Interviewer: The target is a DNA-binding response regulator from an unclassified Chloroflexota bacterium, possibly just one domain of it.

Target sequence: MSKILLVEDDADILDLTAYVLRRERYIVIEARDGAQALRRWKTDRPDIIVLDLGLPSLDGFEVLRQIREEEEETPILVLTGRRDAKDLLRCFNLGTDDFLPKPFEFRELSVRIRAILRRAGKRHREEAEPRVQVEGLNLDPETYEVSWRGQSVRLTPTEFRILYLLATNAGHVVPASRLYTYVWGSEGGDANALRSHISHIRRKLEIDGSGPGKITSVPAVGYVLRPEAPSVPAAPAARVPAPEPTPLPIARPSLPAARLAPATVMLATSEATASSD

Starting minibinder: DEELDSAIEQGKEVLKEDIEDYKAQLQVVKEEGGKGAIKMAEEMREAIIYLKNLLKKMIKRQRASQ

Predicted starting complex, target first:
Amino acid sequence: MSKILLVEDDADILDLTAYVLRRERYIVIEARDGAQALRRWKTDRPDIIVLDLGLPSLDGFEVLRQIREEEEETPILVLTGRRDAKDLLRCFNLGTDDFLPKPFEFRELSVRIRAILRRAGKRHREEAEPRVQVEGLNLDPETYEVSWRGQSVRLTPTEFRILYLLATNAGHVVPASRLYTYVWGSEGGDANALRSHISHIRRKLEIDGSGPGKITSVPAVGYVLRPEAPSVPAAPAARVPAPEPTPLPIARPSLPAARLAPATVMLATSEATASSD
Amino acid sequence: DEELDSAIEQGKEVLKEDIEDYKAQLQVVKEEGGKGAIKMAEEMREAIIYLKNLLKKMIKRQRASQ
């Protein structure tokens, strides 16, 4: 079962959210402040961190910064208020993998967590994606290693997948909807989030807005990694704006027998297993 | 407040459904009996109490925010 570190300083909301996530068959590790979050991250090694930034008593930006200074691998999903656009940009600049604006449906939280964990799991179980070489940029999807001009660079899983899709399509515009689907599993994405990840990639690889091998924004369409080759992408026939994604139906996950997880766990510990069928 | 109210409303619905499911399962365990049924029934009652207390907290929080 996947382990979630849930960081929320409101005890009642923490209890409620943890219950909902355990109902989805996650192991939930709870933290009510930054010190607990960092300690549990190191001790319990969660598969994903769900970090609520909405409360002033929790320095979520400092938690995020410290984790990313030590590693880029653990996915981080930020829960944030819609009125904190500056804080959102700060989170992406610090290396957040995704965000979920409040208010949100618990089902949407579950869908986002599942999508992030699936992407992280693909490093270990997906059929080998080919290595990509583009003008001194080398990408190894098996190890998530990146080298640029002979120097190794560490990217977050999200940053790597963005760059990988751009590099495999070098010279051709990749629509934003395709980036959202490939990276987050949903055509409905946040343009600010994508822009922040692109900015991080540019900074970490020292790719500026000049010269070959740059990432260029194509307004209202998407992004392109331009190699040194002189052929400006004539663009594939698919220069149309991505069709508006049909939102997934907002339906609660069915209540599986796993919804009884607390009772099921209790039943599993009972000596009264009559079913040695 | 808006985010709090949304989480509470969704949470109340989930808790109510789960309480009813535990009550239904408790009834099955009580009717079938068997060895270990006493321990299983006790654990289900404790779960129901926990969920009811959490539901009461959510209701109280919602009224305080109005």
């Amino acid at each position: 079962m996947s382990k979630i570190l849930l960081v929320e300083d409101d005890a009642d909301i923490l209890d409620l959210t943890a219950y909902v996530l355990r109902r989805e068959r996650y192991i939930v590790i709870e933290a009510r402040d930054g010190a607990q979050a960092l300690r549990r991250w190191k001790t319990d090694r969660p598969d994903i961190i769900v970090l609520d930034l909405g409360l002033p008593s929790l320095d979520g930006f400092e938690v995020l910064r410290q984790i990313r200074e030590e590693e880029e691998e653990t996915p981080i999903l930020v829960l944030t208020g819609r009125r904190d656009a500056k804080d959102l940009l700060r989170c992406f600049n610090l290396g957040t993998d995704d965000f979920l604006p409040k208010p949100f449906e618990f089902r949407e939280l579950s869908v986002r967590i599942r999508a992030i964990l699936r992407r992280a799991g693909k490093r270990h179980r997906e059929e080998a994606e080919p290595r990509v070489q583009v003008e001194g940029l080398n990408l190894d999807p098996e190890t998530y290693e990146v080298s640029w001009r002979g120097q190794s660079v560490r990217l977050t899983p999200t940053e790597f997948r963005i760059l990988y899709l751009l590099a495999t399509n070098a010279g051709h515009v990749v629509p934003a909807s395709r980036l959202y689907t490939y990276v987050w599993g949903s055509e409905g994405g946040d343009a600010n989030a994508l822009r922040s990840h692109i900015s991080h990639i540019r900074r970490k690889l020292e790719i500026d807005g000049s010269g070959p091998g740059k990432i260029t924004s194509v307004p209202a369409v998407g992004y392109v990694l331009r190699p040194e080759a002189p052929s400006v992408p004539a663009a594939p026939a698919a220069r149309v704006p991505a069709p508006e994604p049909t939102p997934l139906p907002i339906a609660r996950p069915s209540l599986p027998a796993a919804r009884l997880a607390p009772a099921t766990v209790m039943l599993a510990t009972s000596e009264a297993t009559a079913s040695s069928d | 407040d808006e985010e709090l109210d949304s989480a509470i409303e969704q949470g109340k619905e989930v808790l109510k459904e789960d309480i009813e499911d535990y009550k239904a399962q408790l009834q099955v365990v009580k009717e079938e009996g068997g060895k270990g049924a006493i321990k299983m029934a006790e654990e289900m009652r404790e779960a129901i109490i926990y969920l009811k207390n959490l539901l009461k907290k959510m209701i109280k929080r919602q009224r305080a925010s109005q």

Designer: All structures and shifts in binding discussed here come from computation, not from measurement.

Interviewer: The first variant changes the binder at three positions: S6Q, L15I and K57E. How does it do?

Designer: It scores below the starting design, which remains the current lead. In that design's first helix, Ser6 grazes the target's Pro103 and Phe104, and Leu15 rests against the target's Leu16 and Tyr19. Lys57, in the second helix, forms a salt bridge with the target's Asp12. The variant has no reliable pose, so its contacts are unknown. Placing a negative glutamate beside Asp12 could well be costly, but the three changes cannot be judged separately.

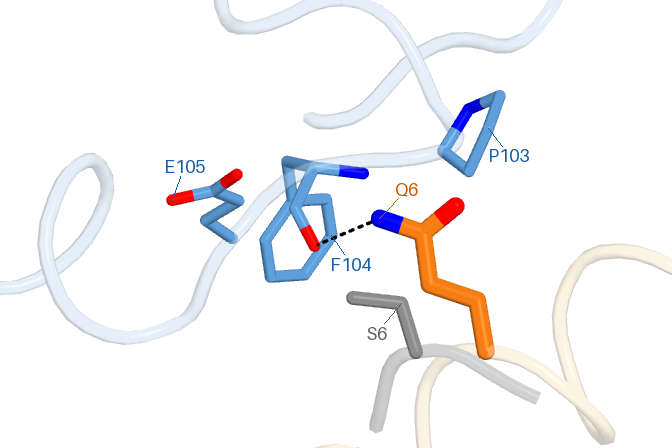
S6Q beside the target's Pro103, Phe104 and Glu105, with the old side chain gray, the new one orange and target residues blue. Dashes in these pictures mark polar contacts in a single prediction; a bond that most other predictions lack is treated as absent in the text.

Interviewer: What about Q10I, in the first helix?

Designer: That ranks lower than the current lead. The binder's Gln10 hydrogen-bonds to the backbone of the target's Phe104 and Phe106, while lying against Glu105 and Phe106. Isoleucine's side chain cannot make hydrogen bonds, which probably explains the drop, though the model cannot place this variant with confidence.

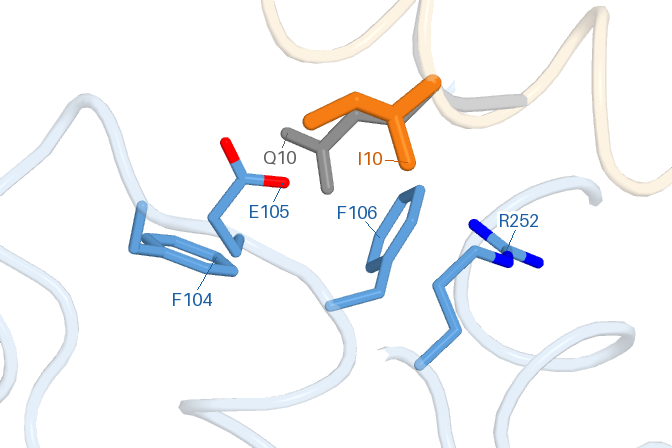
Q10I laid onto the earlier design's pose, with the target's Phe104, Glu105, Phe106 and Arg252.

Interviewer: And M40W, in the second helix?

Designer: The score is essentially unchanged, so the current lead stays. The binder's Met40 only brushes the target's Ser270, and tryptophan finds no lasting contact. The pose shifts, and the binder's Asp18 stops packing against the target's Tyr19. Extra bulk at this fringe position seems to offer little.

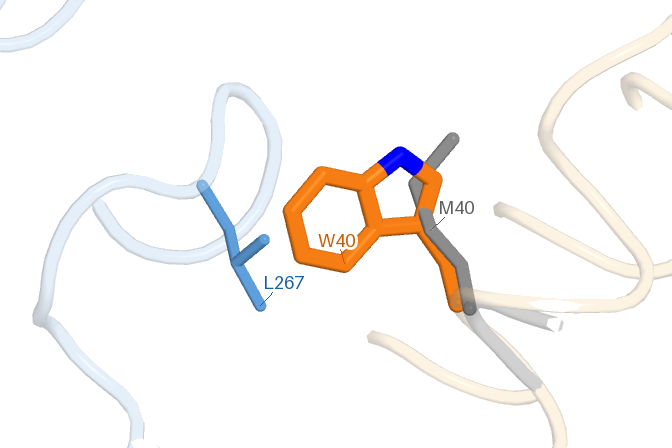
M40W near the target's Leu267, with the old binder laid onto the new pose.

Interviewer: What does S6K do?

Designer: It ranks about level with the current lead and is not kept. Where serine hardly reached the target, the longer lysine lies against its Pro103. However, the binder moves, and its Asp18 again loses packing with the target's Tyr19. The gain and loss may cancel.

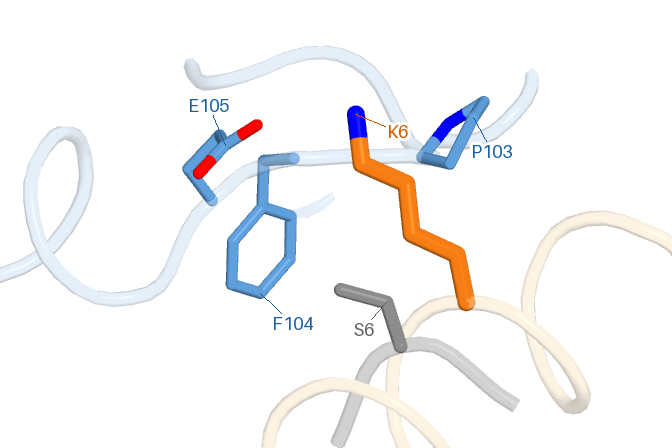
S6K alongside the target's Pro103, Phe104 and Glu105.

Interviewer: How does V14D compare?

Designer: It is predicted to bind more weakly than the current lead. Val14, in the binder's first helix, packs against the target's Arg23. An aspartate might seem a natural partner for arginine, yet no dependable pose emerges. My inference is that this spot favors nonpolar contact, and that a short charged side chain is costly to shield from water. Aspartate is also poor at supporting a helix.

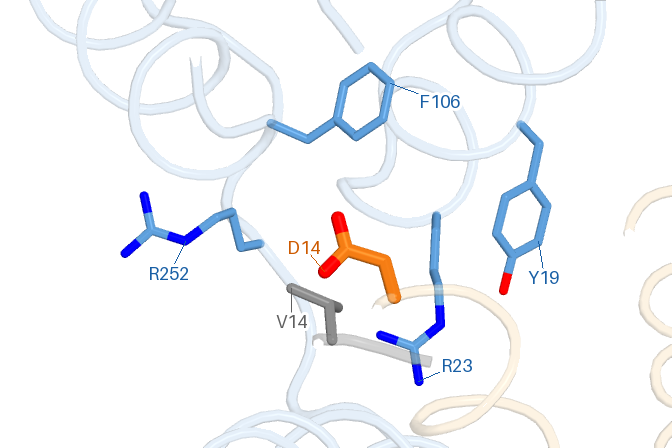
V14D among the target's Tyr19, Arg23, Phe106 and Arg252.

Interviewer: Suppose Q10M is paired with D18E?

Designer: By the score, the pair is inferior to the current lead. Methionine cannot reproduce the hydrogen bonds from the binder's Gln10 to the target backbone. The binder's Asp18 hydrogen-bonds to the target's Tyr19 and forms a salt bridge with Arg23; glutamate keeps the charge but holds it farther out. Either change could be responsible, and the pose is too uncertain to show what replaces those contacts.

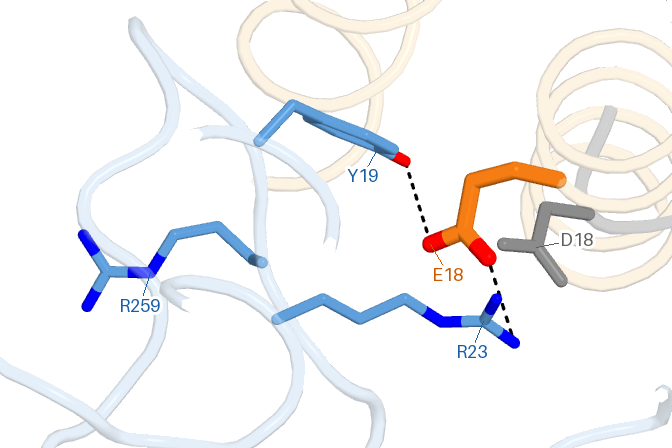
D18E with the target's Tyr19, Arg23 and Arg259.

Interviewer: What comes of E43D?

Designer: The ranking hardly moves, and the current lead stands. Glu43, in the binder's second helix, lies against the target's Met266. With the shorter aspartate, the pose shifts and this position has no consistent partner. The lost contact apparently contributes little.

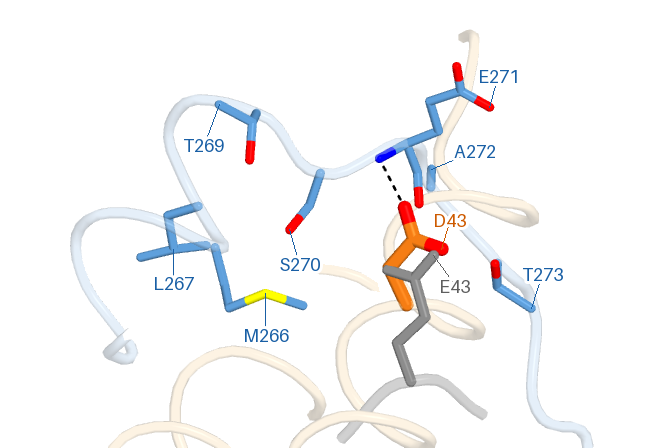
E43D near the target's Met266, Leu267 and the stretch from Thr269 to Thr273.

Interviewer: And K57R?

Designer: This variant scores above the current lead and takes its place. The binder's lysine paired with the target's Asp12. In a shifted pose, arginine keeps that salt bridge and also pairs with and packs against Asp15. Its broad guanidinium group can engage neighboring carboxylates together, which likely suits this acidic face of the target's helix.

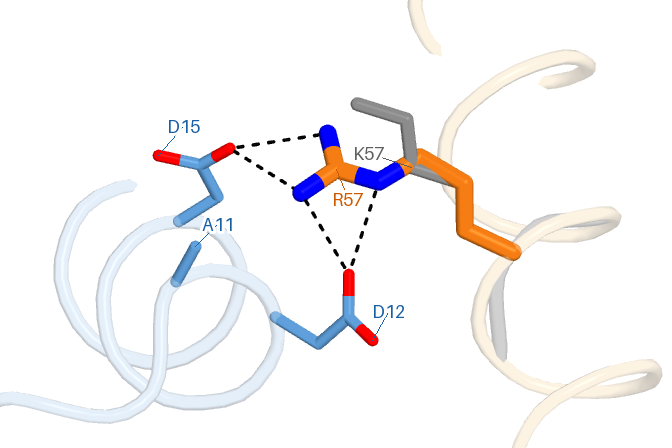
K57R with the target's Ala11, Asp12 and Asp15, the old binder laid onto the new pose.

Interviewer: With Arg57 in the binder, what does A7L do?

Designer: It is predicted to bind more tightly, so Leu7 joins Arg57 in the current lead. Ala7, in the first helix, only skims the target's Ile13, Leu16 and Phe106. The pose adjusts, and leucine settles against the target's Phe104 and Phe106. The larger nonpolar side chain presumably covers hydrophobic surface that alanine leaves underused.

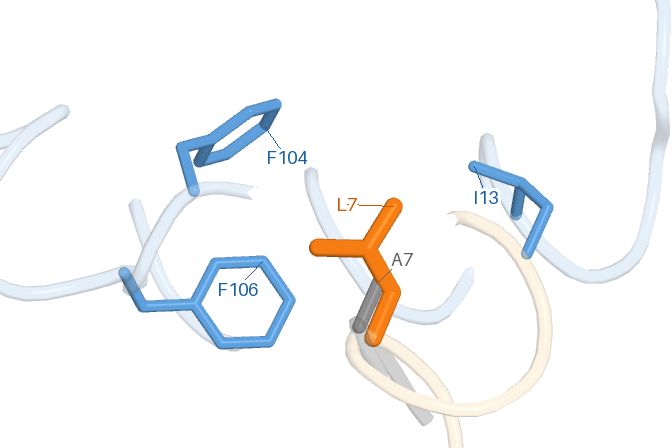
A7L among the target's Ile13, Phe104 and Phe106.

Interviewer: How do S6F, M44Y and Y50F fare together?

Designer: They rank higher, and all three enter the current lead. Unlike serine, the binder's Phe6 packs along the target's Pro103, Phe104 and Glu105. In the second helix, position 44 has no stable target contact before or after, while position 50 goes from none to a faint touch on the target's Tyr19. The pose also shifts, bringing the binder's Leu15 back against the target's Leu16. An aromatic ring covering that proline-containing loop is a plausible contributor, but no variant isolates it.

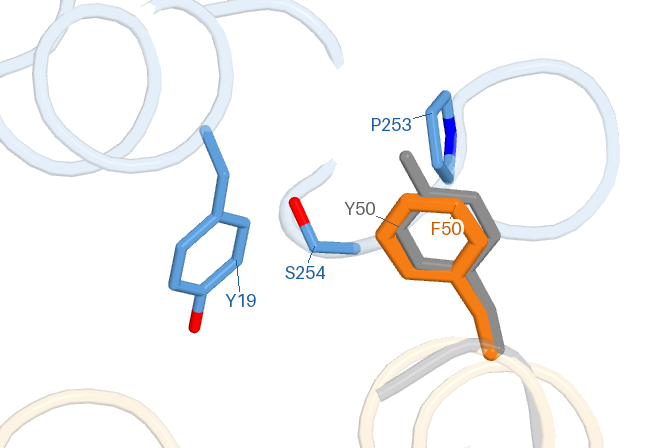
Y50F with the target's Tyr19, Pro253 and Ser254, the old binder laid onto the new pose.

Interviewer: What happens with E43T and R57Q?

Designer: This combination scores below the current lead and is dropped. Binder position 43 has no persistent contact with either residue. In the current lead, Arg57 forms salt bridges with the target's Asp12 and Asp15 and hydrogen-bonds to the backbone of Ala11. Glutamine still hydrogen-bonds to those aspartates, but loses the charge pairing and the backbone bond. As the pose moves, the binder's Arg61 gains packing on the target's Asp12, while the binder's Leu15 leaves the target's Leu16. I suspect the missing positive charge, though the changes come together.

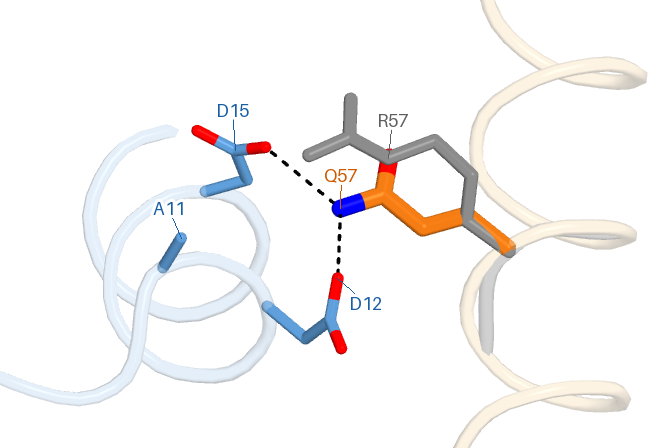
R57Q with the target's Ala11, Asp12 and Asp15, the old binder laid onto the new pose.

Interviewer: And V14I with L51I?

Designer: That variant is superior by the score and becomes the current lead, with both changes. The partners stay the same: binder position 14 packs against the target's Arg23, and position 51, in the second helix, against the target's Tyr19. The pose shifts, and the isoleucines may fit more snugly, but the contacts do not explain the gain or show which change matters.

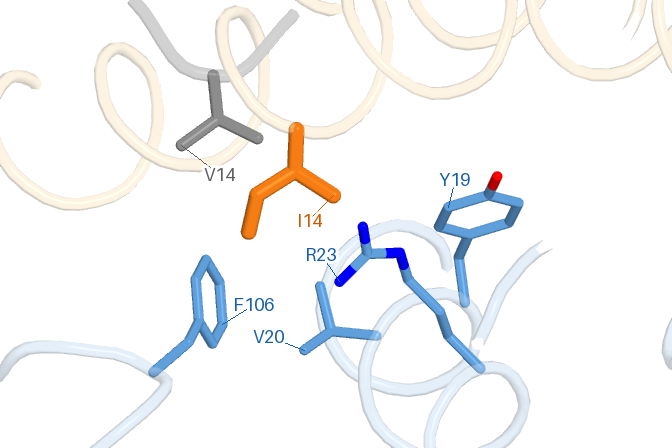
V14I among the target's Tyr19, Val20, Arg23 and Phe106.

Interviewer: What about D18A, Q25E and F50H?

Designer: They rank far lower than the current lead, and the binder adopts a different pose. Alanine gives up the hydrogen bond from the binder's Asp18 to the target's Tyr19 and its salt bridge with Arg23, leaving only a glancing touch on Tyr19. The binder's Phe50, which packs on Tyr19 in the current lead, becomes a histidine that hydrogen-bonds to the target's Asp15. Position 25, previously without a regular partner, hydrogen-bonds to the target's His197. These new bonds do not compensate. Weakening the hold on Tyr19 from both helices may be the cause, although no single change can be blamed.

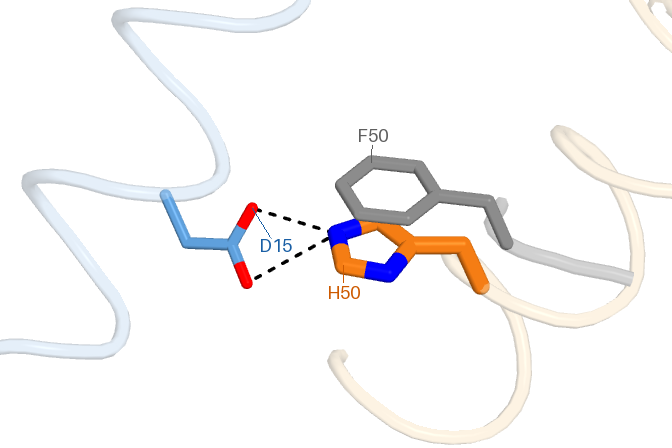
F50H beside the target's Asp15, with the old binder laid onto the new pose.

Interviewer: How do M40E, F50Y and R61K compare?

Designer: They score about the same as the current lead and are not adopted. Binder position 40 stays clear of steady contact, and Tyr50 only brushes the target's Tyr19, where phenylalanine packed. In the second helix, Lys61 preserves arginine's salt bridges to the target's Asp10 and Asp12 and, in a shifted pose, adds packing on Asp12 and Ile13. Either positive residue seems workable there, though small gains and losses could be offsetting each other.

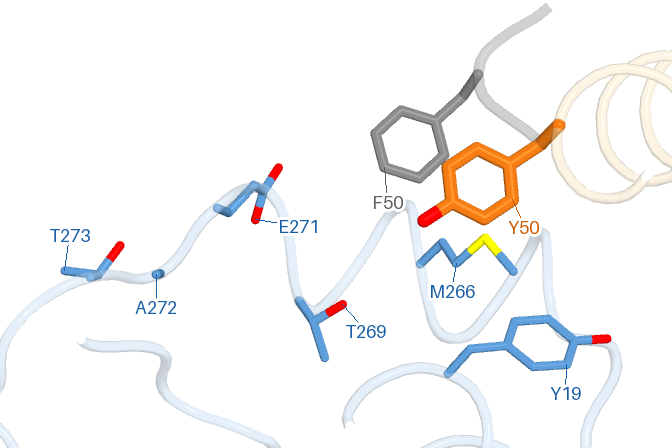
F50Y with the target's Tyr19, Met266, Thr269, Glu271, Ala272 and Thr273.

Interviewer: Which design is best overall?

Designer: The one carrying S6F, A7L, V14I, M44Y, Y50F, L51I and K57R. It ranks far higher than the starting design, and its interface is predicted with confidence.

Its sequence is: DEELDFLIEQGKEILKEDIEDYKAQLQVVKEEGGKGAIKMAEEYREAIIFIKNLLKRMIKRQRASQ

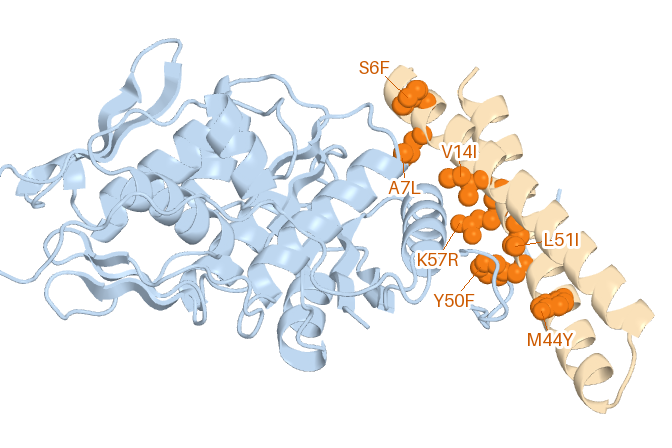
The final complex, with the target pale blue, the binder pale orange and side chains that differ from the start as orange spheres.

Interviewer: So what does this target want from a binder?

Designer: The predictions favor complementing three neighboring patches. Along the target's stretch from Pro103 to Phe106, they favor sizable nonpolar side chains, as with the binder's Leu7 and perhaps Phe6, beside a Gln10 that hydrogen-bonds to the backbone.

Around the target's Leu16, Tyr19 and Arg23, they favor nonpolar packing from the binder's Ile14, Leu15, Phe50, Ile51, Leu54 and Met58, with its Asp18 supplying a hydrogen bond and a salt bridge.

Opposite the target's Asp10, Asp12 and Asp15, they favor positive charge: arginine at binder position 57, and arginine or possibly lysine at 61.

The predictions argue against a nonpolar replacement for the binder's Gln10 or an aspartate at 14. They also caution against altering Asp18 or removing the positive charge at 57, though that evidence comes from combined changes. Binder positions 40 and 43 appear to offer little.